Interviewer: What surface does the binder cover on this target, a DUF4325 domain-containing protein from Chloroflexota?

Target: MNRIQLAEQIGKYCVTVQDGQRVYAQIYPLLKAAQPVQLDFAGVQVVASPFLNVAVGRLLRDFDSETLNKLLKFENLAVGFKPILRRVIENAKRYYADPKYREAVEAVITKREEDFDAD

Starting binder, an 88-residue minibinder: SKKSDEEAAKKLIDALAEVAEELKKNPDKENDKRIAVALIQTLMEAQAEGLISPKDKKKLIQILQTAEPFLDEKGKKLARELIEKLRQ

Here is the predicted structure of the unmutated complex.
Amino acid sequence: MNRIQLAEQIGKYCVTVQDGQRVYAQIYPLLKAAQPVQLDFAGVQVVASPFLNVAVGRLLRDFDSETLNKLLKFENLAVGFKPILRRVIENAKRYYADPKYREAVEAVITKREEDFDAD
Amino acid sequence: SKKSDEEAAKKLIDALAEVAEELKKNPDKENDKRIAVALIQTLMEAQAEGLISPKDKKKLIQILQTAEPFLDEKGKKLARELIEKLRQ
Repeated sequence: MNRIQLAEQIGKYCVTVQDGQRVYAQIYPLLKAAQPVQLDFAGVQVVASPFLNVAVGRLLRDFDSETLNKLLKFENLAVGFKPILRRVIENAKRYYADPKYREAVEAVITKREEDFDAD
Repeated sequence: SKKSDEEAAKKLIDALAEVAEELKKNPDKENDKRIAVALIQTLMEAQAEGLISPKDKKKLIQILQTAEPFLDEKGKKLARELIEKLRQ
């Protein structure tokens, strides 16, 4: 059984894109091999969408919801963070299922970064 | 539930307060800057959803003002943007 203890690997804050990328890289090959994975949030005090978008949302690029529901489990996630996870999954489904929506989102992100870094 | 979501928002505020204090002590810790920015982005979402109580808005503004000097330019802009929205 592939249990990932996030507090031990990351700490009490699962909030950054960088930490999300580490988790994604760890679980993707397991899921590709059809192995069950448990993300264990015991000891995690805060969970935020930048982390979840990369660790979980990005999986919807390559895996359908039915596969992820069977193989990927979320353990000990505090009730208050479950709506954030739901929203991340819903947004990822829309993002990867709709090329026009994806292009529109990417155009907004690129413009904001150019405005931010225009020096 | 909405009450549960509001409790999560309070934990995000408390986490940002802790990270802001760590940045005051150790301003060069790049990971703490990243955590602060991620928390600010998440709190912008919580504010847009009405999850930050009026009582907590004053506290959050003070925390954002404390953290801002230690953030990169993107983080400073996000902090100022959230402060502006909280004052509306």

Designer: Mainly a hydrophobic patch, including the target's loop residues Y13, V15, V46 and A48 and helical F81, bordered by polar K12, Q18, S49 and R87. The binder lays its first two helices across it. All structures and binding effects here are computed, not measured.

Interviewer: Each mutant is compared with the reference, the best design so far, initially the starting binder. What does A38R do? This helix 2 alanine rests against the target's V15.

Designer: It is predicted to destabilize the complex, and no reliable pose emerges. A long, charged arginine probably cannot fit where a methyl group sat.

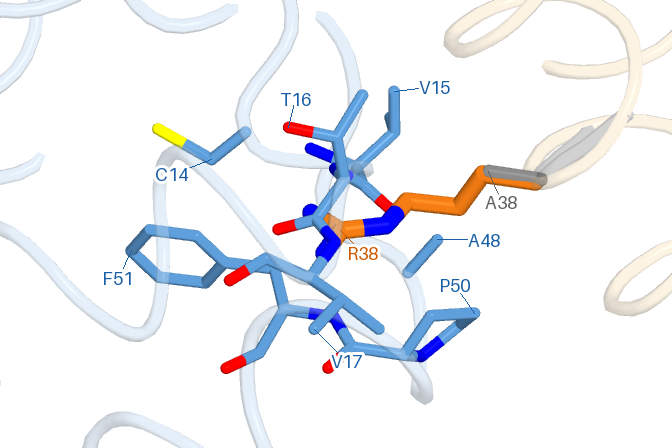
A38R overlaid on the reference pose near target V15, T16 and P50, with the old side chain gray, the new orange and target residues blue. Dashes in these pictures mark polar contacts in a single prediction; a bond that most other predictions lack is treated as absent in the text.

Interviewer: And L39R+K77A? L39 in helix 2 grazes the target's V15 and V46; K77 in helix 4 lies against its F116.

Designer: The pair is predicted to destabilize the complex, leaving the binder's placement uncertain. Charge beside two valines is a plausible cause, but neither replacement appears alone.

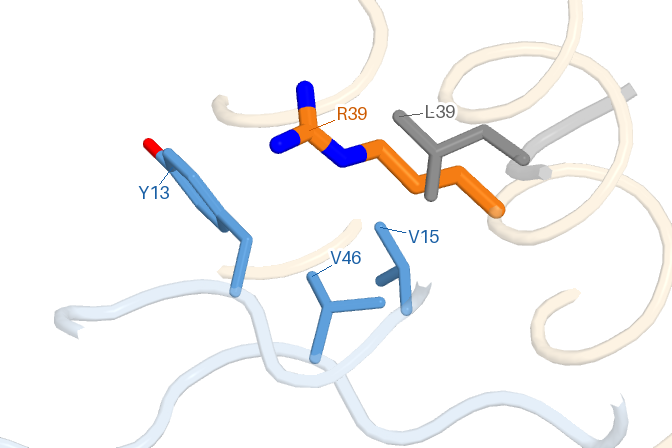
L39R with target Y13, V15 and V46.

Interviewer: Binder K74 also touches the target's F116. What about K74T?

Designer: Predicted stability is essentially unchanged. Threonine makes no lasting contact, while binder A38 picks up the target's P50. The lysine's contact seems dispensable.

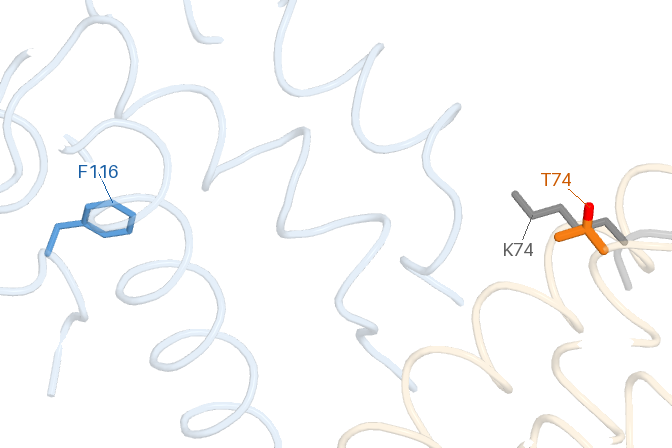
K74T with target F116.

Interviewer: A15V+K77E alters a helix 1 alanine on the target's Y13, along with that lysine on F116.

Designer: The prediction is neutral. The new valine reaches the target's V46 as well as Y13, E77 has no persistent partner, and binder E18 loses its salt bridge to target K12. Gains and losses may cancel.

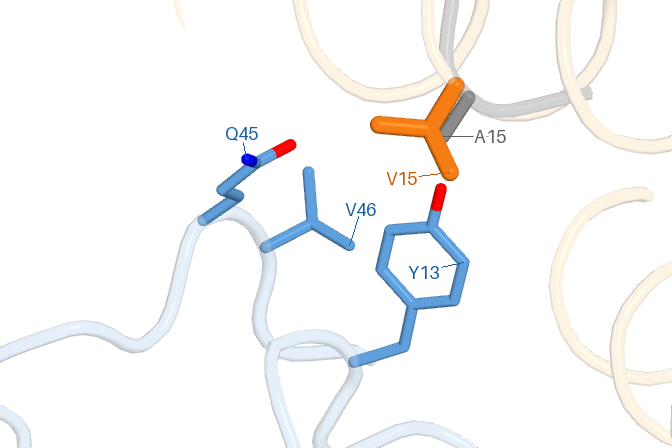
A15V with target Y13, Q45 and V46.

Interviewer: I35, in helix 2, nestles against the target's Y13 and V15. How does I35Y fare?

Designer: It is predicted to destabilize the complex, with no dependable pose. The site may be shaped too closely around isoleucine to admit a rigid ring.

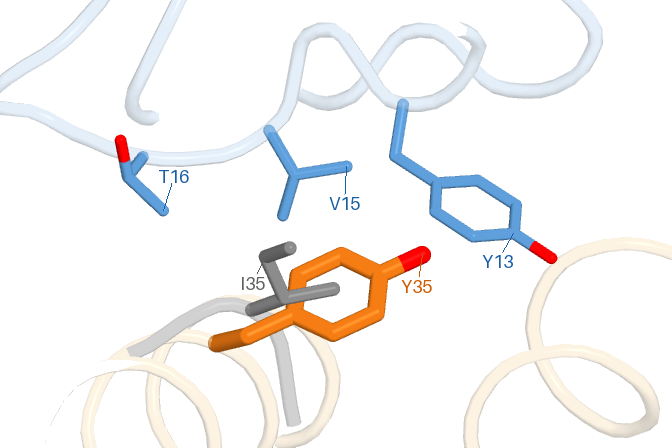
I35Y with target Y13, V15 and T16.

Interviewer: What if K77M alone replaces the lysine touching the target's F116?

Designer: Computed stability barely moves. Neither M77 nor binder K74 holds F116, while binder I35 and A38 gain the target's T16 and P50, respectively. Helix 4 appears to contribute little here.

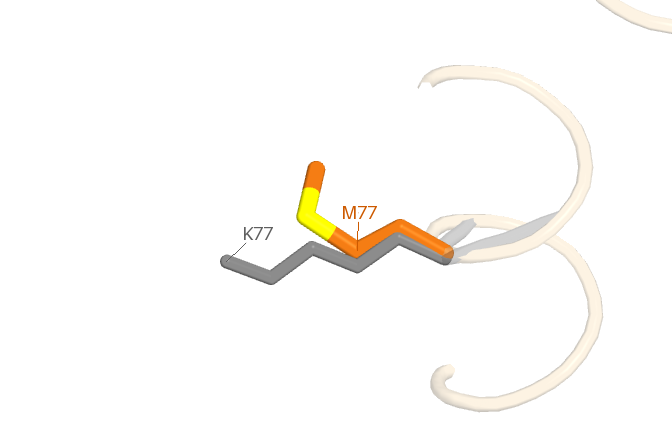
K77M, with the old binder overlaid on the new pose and no target residue close enough to draw.

Interviewer: E45D+K77R keeps both charges. E45 in helix 2 hydrogen-bonds to the target's S49, and K77 meets F116.

Designer: It is predicted to leave the complex about as stable. The shorter aspartate only brushes S49 and the arginine finds no regular partner, so neither original contact looks essential.

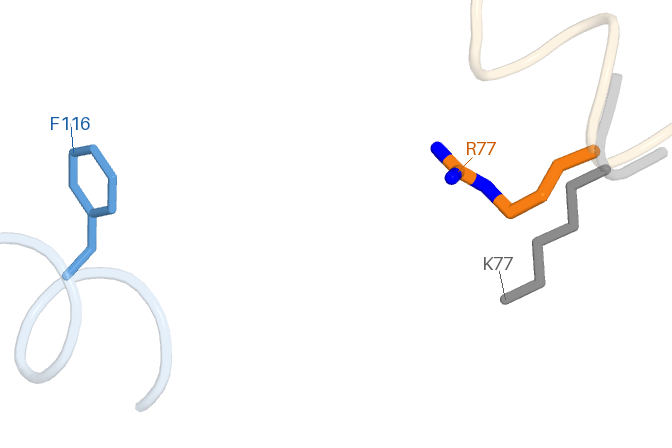
K77R with target F116.

Interviewer: What of E22K+D72N? Neither E22, in helix 1, nor D72, in a loop, consistently touches the target.

Designer: This mutant is predicted to stabilize the complex greatly and becomes the reference, carrying both replacements forward. K22 just grazes the target's Y13, N72 makes no sustained contact, and binder L12 gains target F81. Both replacements remove negative charge, but neither is isolated, and the contacts don't explain so large an effect.

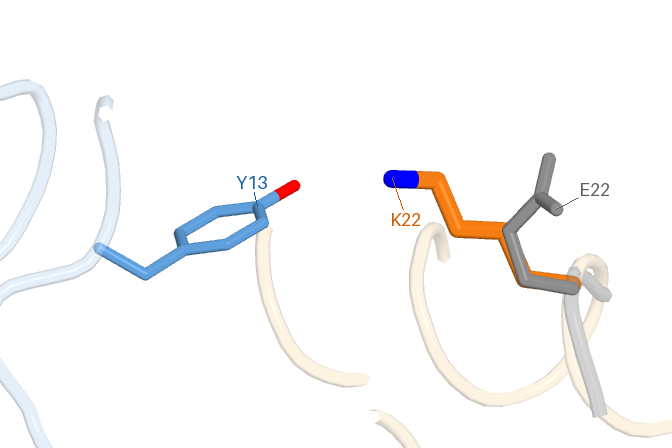
E22K with target Y13.

Interviewer: In this reference, E49 in helix 2 hardly reaches the target's R87. What does E49Y do?

Designer: It makes no appreciable difference to predicted stability. Tyrosine does lie against R87, but contact at this rim may be worth little.

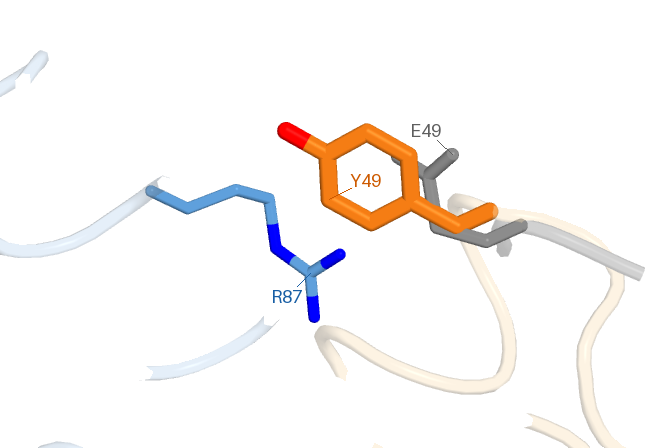
E49Y with target R87.

Interviewer: And E49D, shortening the same loosely engaged glutamate?

Designer: Again the prediction is level. Binder D49 and E45 both form salt bridges with the target's R87, while binder D5 leaves target P83. Exposed ion pairs compete with water, which may limit their value.

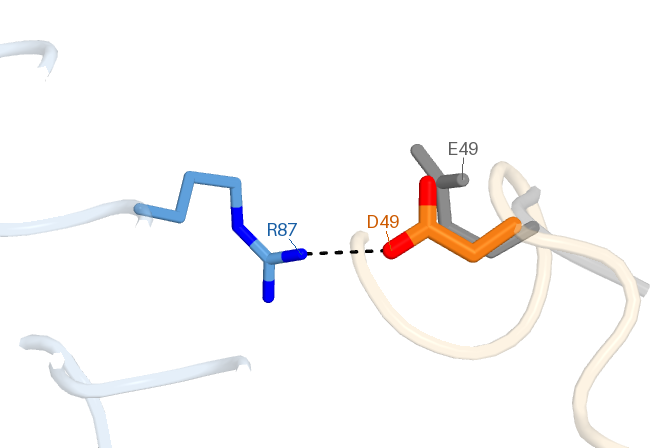
E49D with target R87.

Interviewer: R34T+T42L changes helix 2. R34 skims the target's T16 and Q18; T42 contacts its A48 and hydrogen-bonds to the S49 backbone.

Designer: The pair is predicted to destabilize the complex severely. T34 still skims the same residues, and L42 keeps A48 but cannot make the hydrogen bond. The pose shifts, and binder D5 and A8 lose the target's G80, F81 and P83. Leucine's bulk and missing hydroxyl could be responsible.

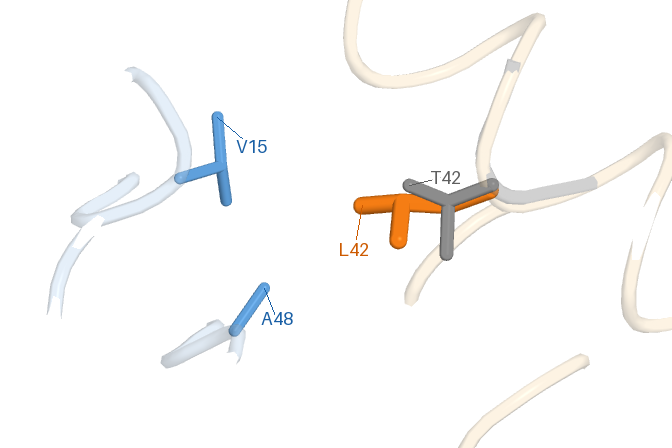
T42L with target V15 and A48, the old binder overlaid on the new pose.

Interviewer: What about R34T alone, replacing that arginine near the target's T16 and Q18?

Designer: It too is predicted to destabilize the complex, though less. Threonine settles against T16, perhaps lacking the reach to serve Q18. The comparison suggests that T42L added harm of its own.

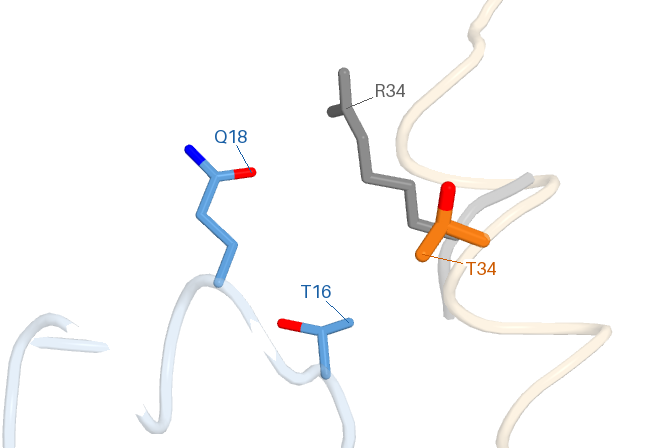
R34T with target T16 and Q18.

Interviewer: E18 in helix 1 forms a salt bridge with the target's K12 and a hydrogen bond with Y13. What happens with E18M?

Designer: It is predicted to destabilize the complex sharply. Methionine loses both interactions and merely brushes Y13; binder L12 also loses target F81, and binder A15 loses Y13. The carboxylate probably anchors this helix. Since A15V+K77E tolerated losing the salt bridge, the hydrogen bond may matter particularly.

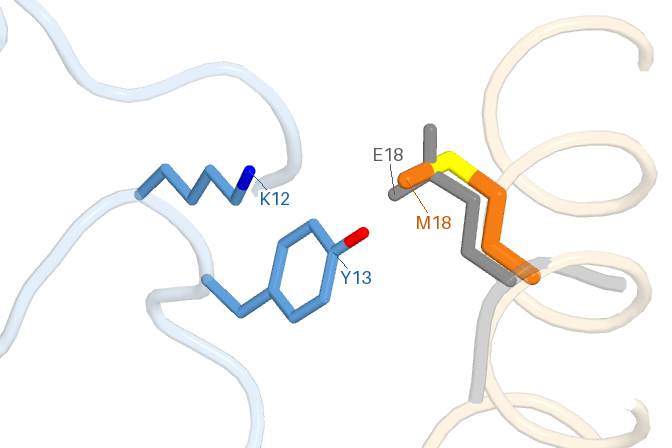
E18M with target K12 and Y13.

Interviewer: Consider I35L+E45W, where I35 contacts the target's Y13 and V15, and E45 hydrogen-bonds to its S49.

Designer: Together they are predicted to destabilize the complex greatly. L35 adds the target's T16, and W45 trades S49 for I84 and R87. But binder A15 loses target V46, and binder V19 loses Y13. The altered helix 2 may unseat helix 1.

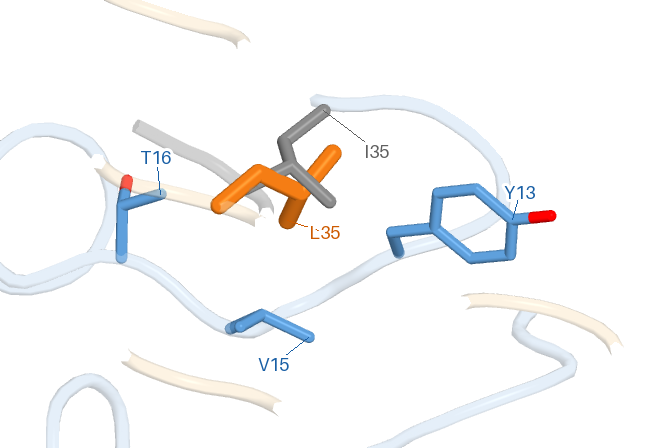
I35L with target Y13, V15 and T16.

Interviewer: And I35L+K74Y? I35 has the same partners, while K74 no longer holds the target.

Designer: This is predicted to destabilize the complex, less severely. L35 again adds the target's T16, and Y74 hydrogen-bonds to its R112 and touches D115. Yet binder D5, L12 and A15 lose target P83, F81 and V46, respectively. The shared leucine is a suspect, though never isolated.

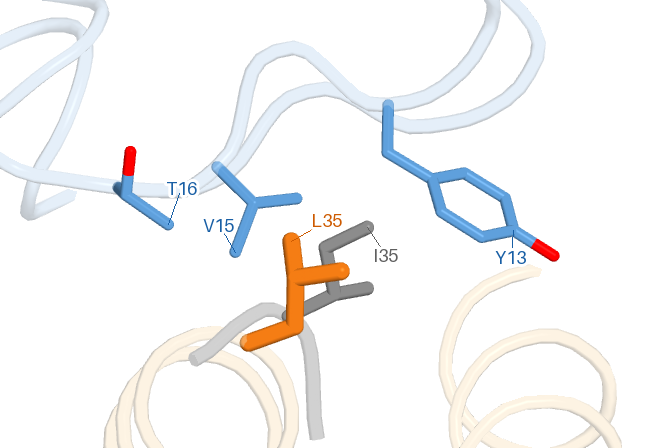
I35L with target Y13, V15 and T16.

Interviewer: Binder L12, in helix 1, sits against the target's V46 and F81. What does L12F do?

Designer: It is predicted to stabilize the complex substantially, and joins E22K+D72N in the new reference. Phenylalanine keeps those partners and adds the target's V47, A48 and I84, probably filling a hydrophobic hollow that leucine left partly empty. Binder D5 swaps target P83 for a salt bridge with R87, and binder R34 hydrogen-bonds to Q18, while binder A8 loses G80 and E45 loses S49.

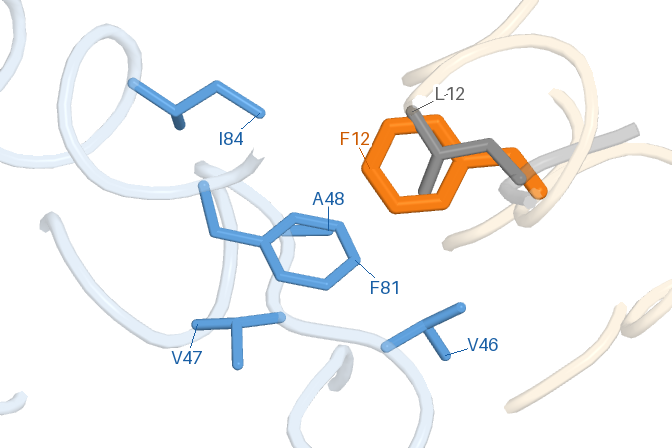
L12F with target V46, V47, A48, F81 and I84.

Interviewer: What about D5Q+N31R? D5 in helix 1 now pairs with the target's R87; N31 in helix 2 has no regular partner.

Designer: Predicted stability stays about the same. Q5 touches the target's P83, and binder E49 takes over R87. R31 bonds to the target's I10 backbone and pairs with its D19, but approaches its positive R22, while binder R34 loses the Q18 hydrogen bond. These exchanges may offset each other.

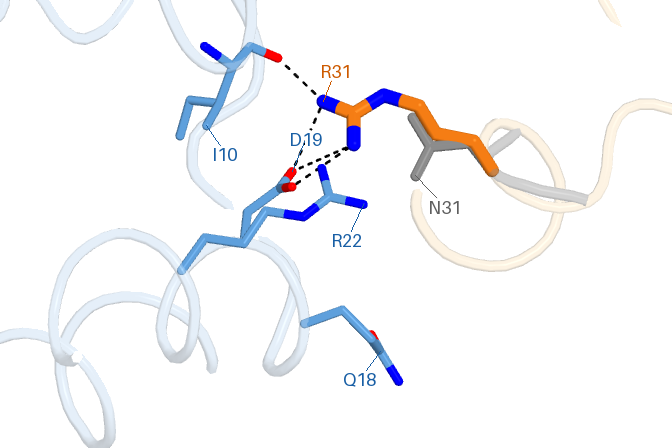
N31R with target I10, D19 and R22.

Interviewer: In A8K+R34S, the helix 1 alanine lies against the target's F81, and the arginine touches and hydrogen-bonds to its Q18.

Designer: The mutant is predicted to destabilize the complex drastically, without a trustworthy pose. Lysine may crowd F81, and serine is probably too short for Q18, but their shares cannot be separated.

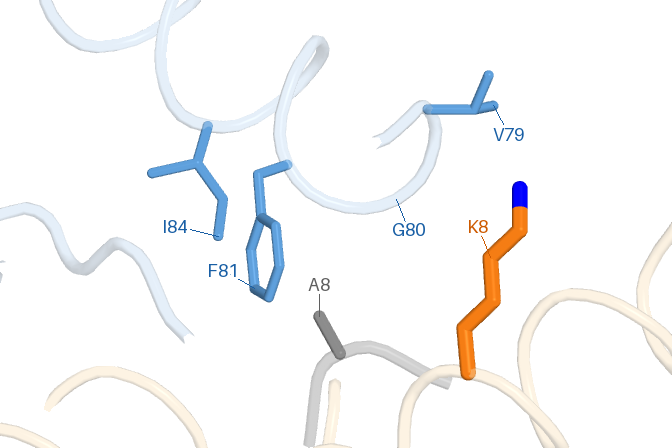
A8K overlaid on the reference pose near target G80, F81 and I84.

Interviewer: Which design comes out best overall?

Designer: The one carrying L12F+E22K+D72N. It is predicted to stabilize the complex greatly relative to the start, and its modelled interface is confident.

Final binder: SKKSDEEAAKKFIDALAEVAEKLKKNPDKENDKRIAVALIQTLMEAQAEGLISPKDKKKLIQILQTAEPFLNEKGKKLARELIEKLRQ

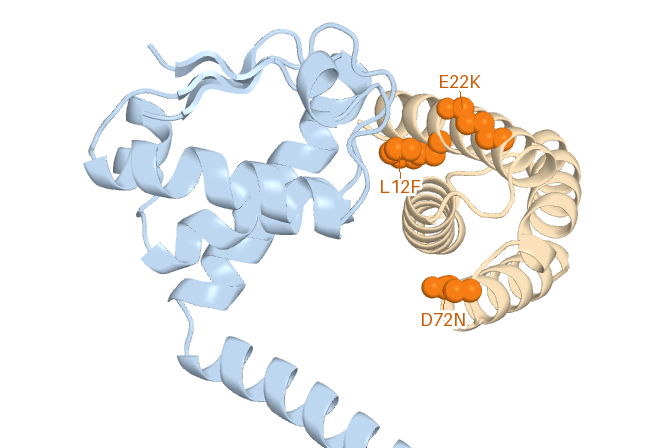
The whole final complex, target pale blue and binder pale orange, with side chains that differ from the start as orange spheres.

Interviewer: So what does this target want from a binder?

Designer: The predictions favor phenylalanine at binder position 12, against the target's V46, F81 and I84, and glutamate at 18, facing its K12 and Y13. On helix 2 they favor long arginine at 34, isoleucine at 35 and small alanine at 38. With less certainty, they favor keeping binder A8, L39 and T42. E22K+D72N is favored as a pair, even though binder K22 ends up near the target's like-charged K12.

They argue against crowding the target's Y13 and V15 with bulky or charged side chains, or removing the polar groups at binder 18 and 42. Binder positions 49 and 77 look tolerant, and extra contacts at the rim bring no predicted gain in these mutants.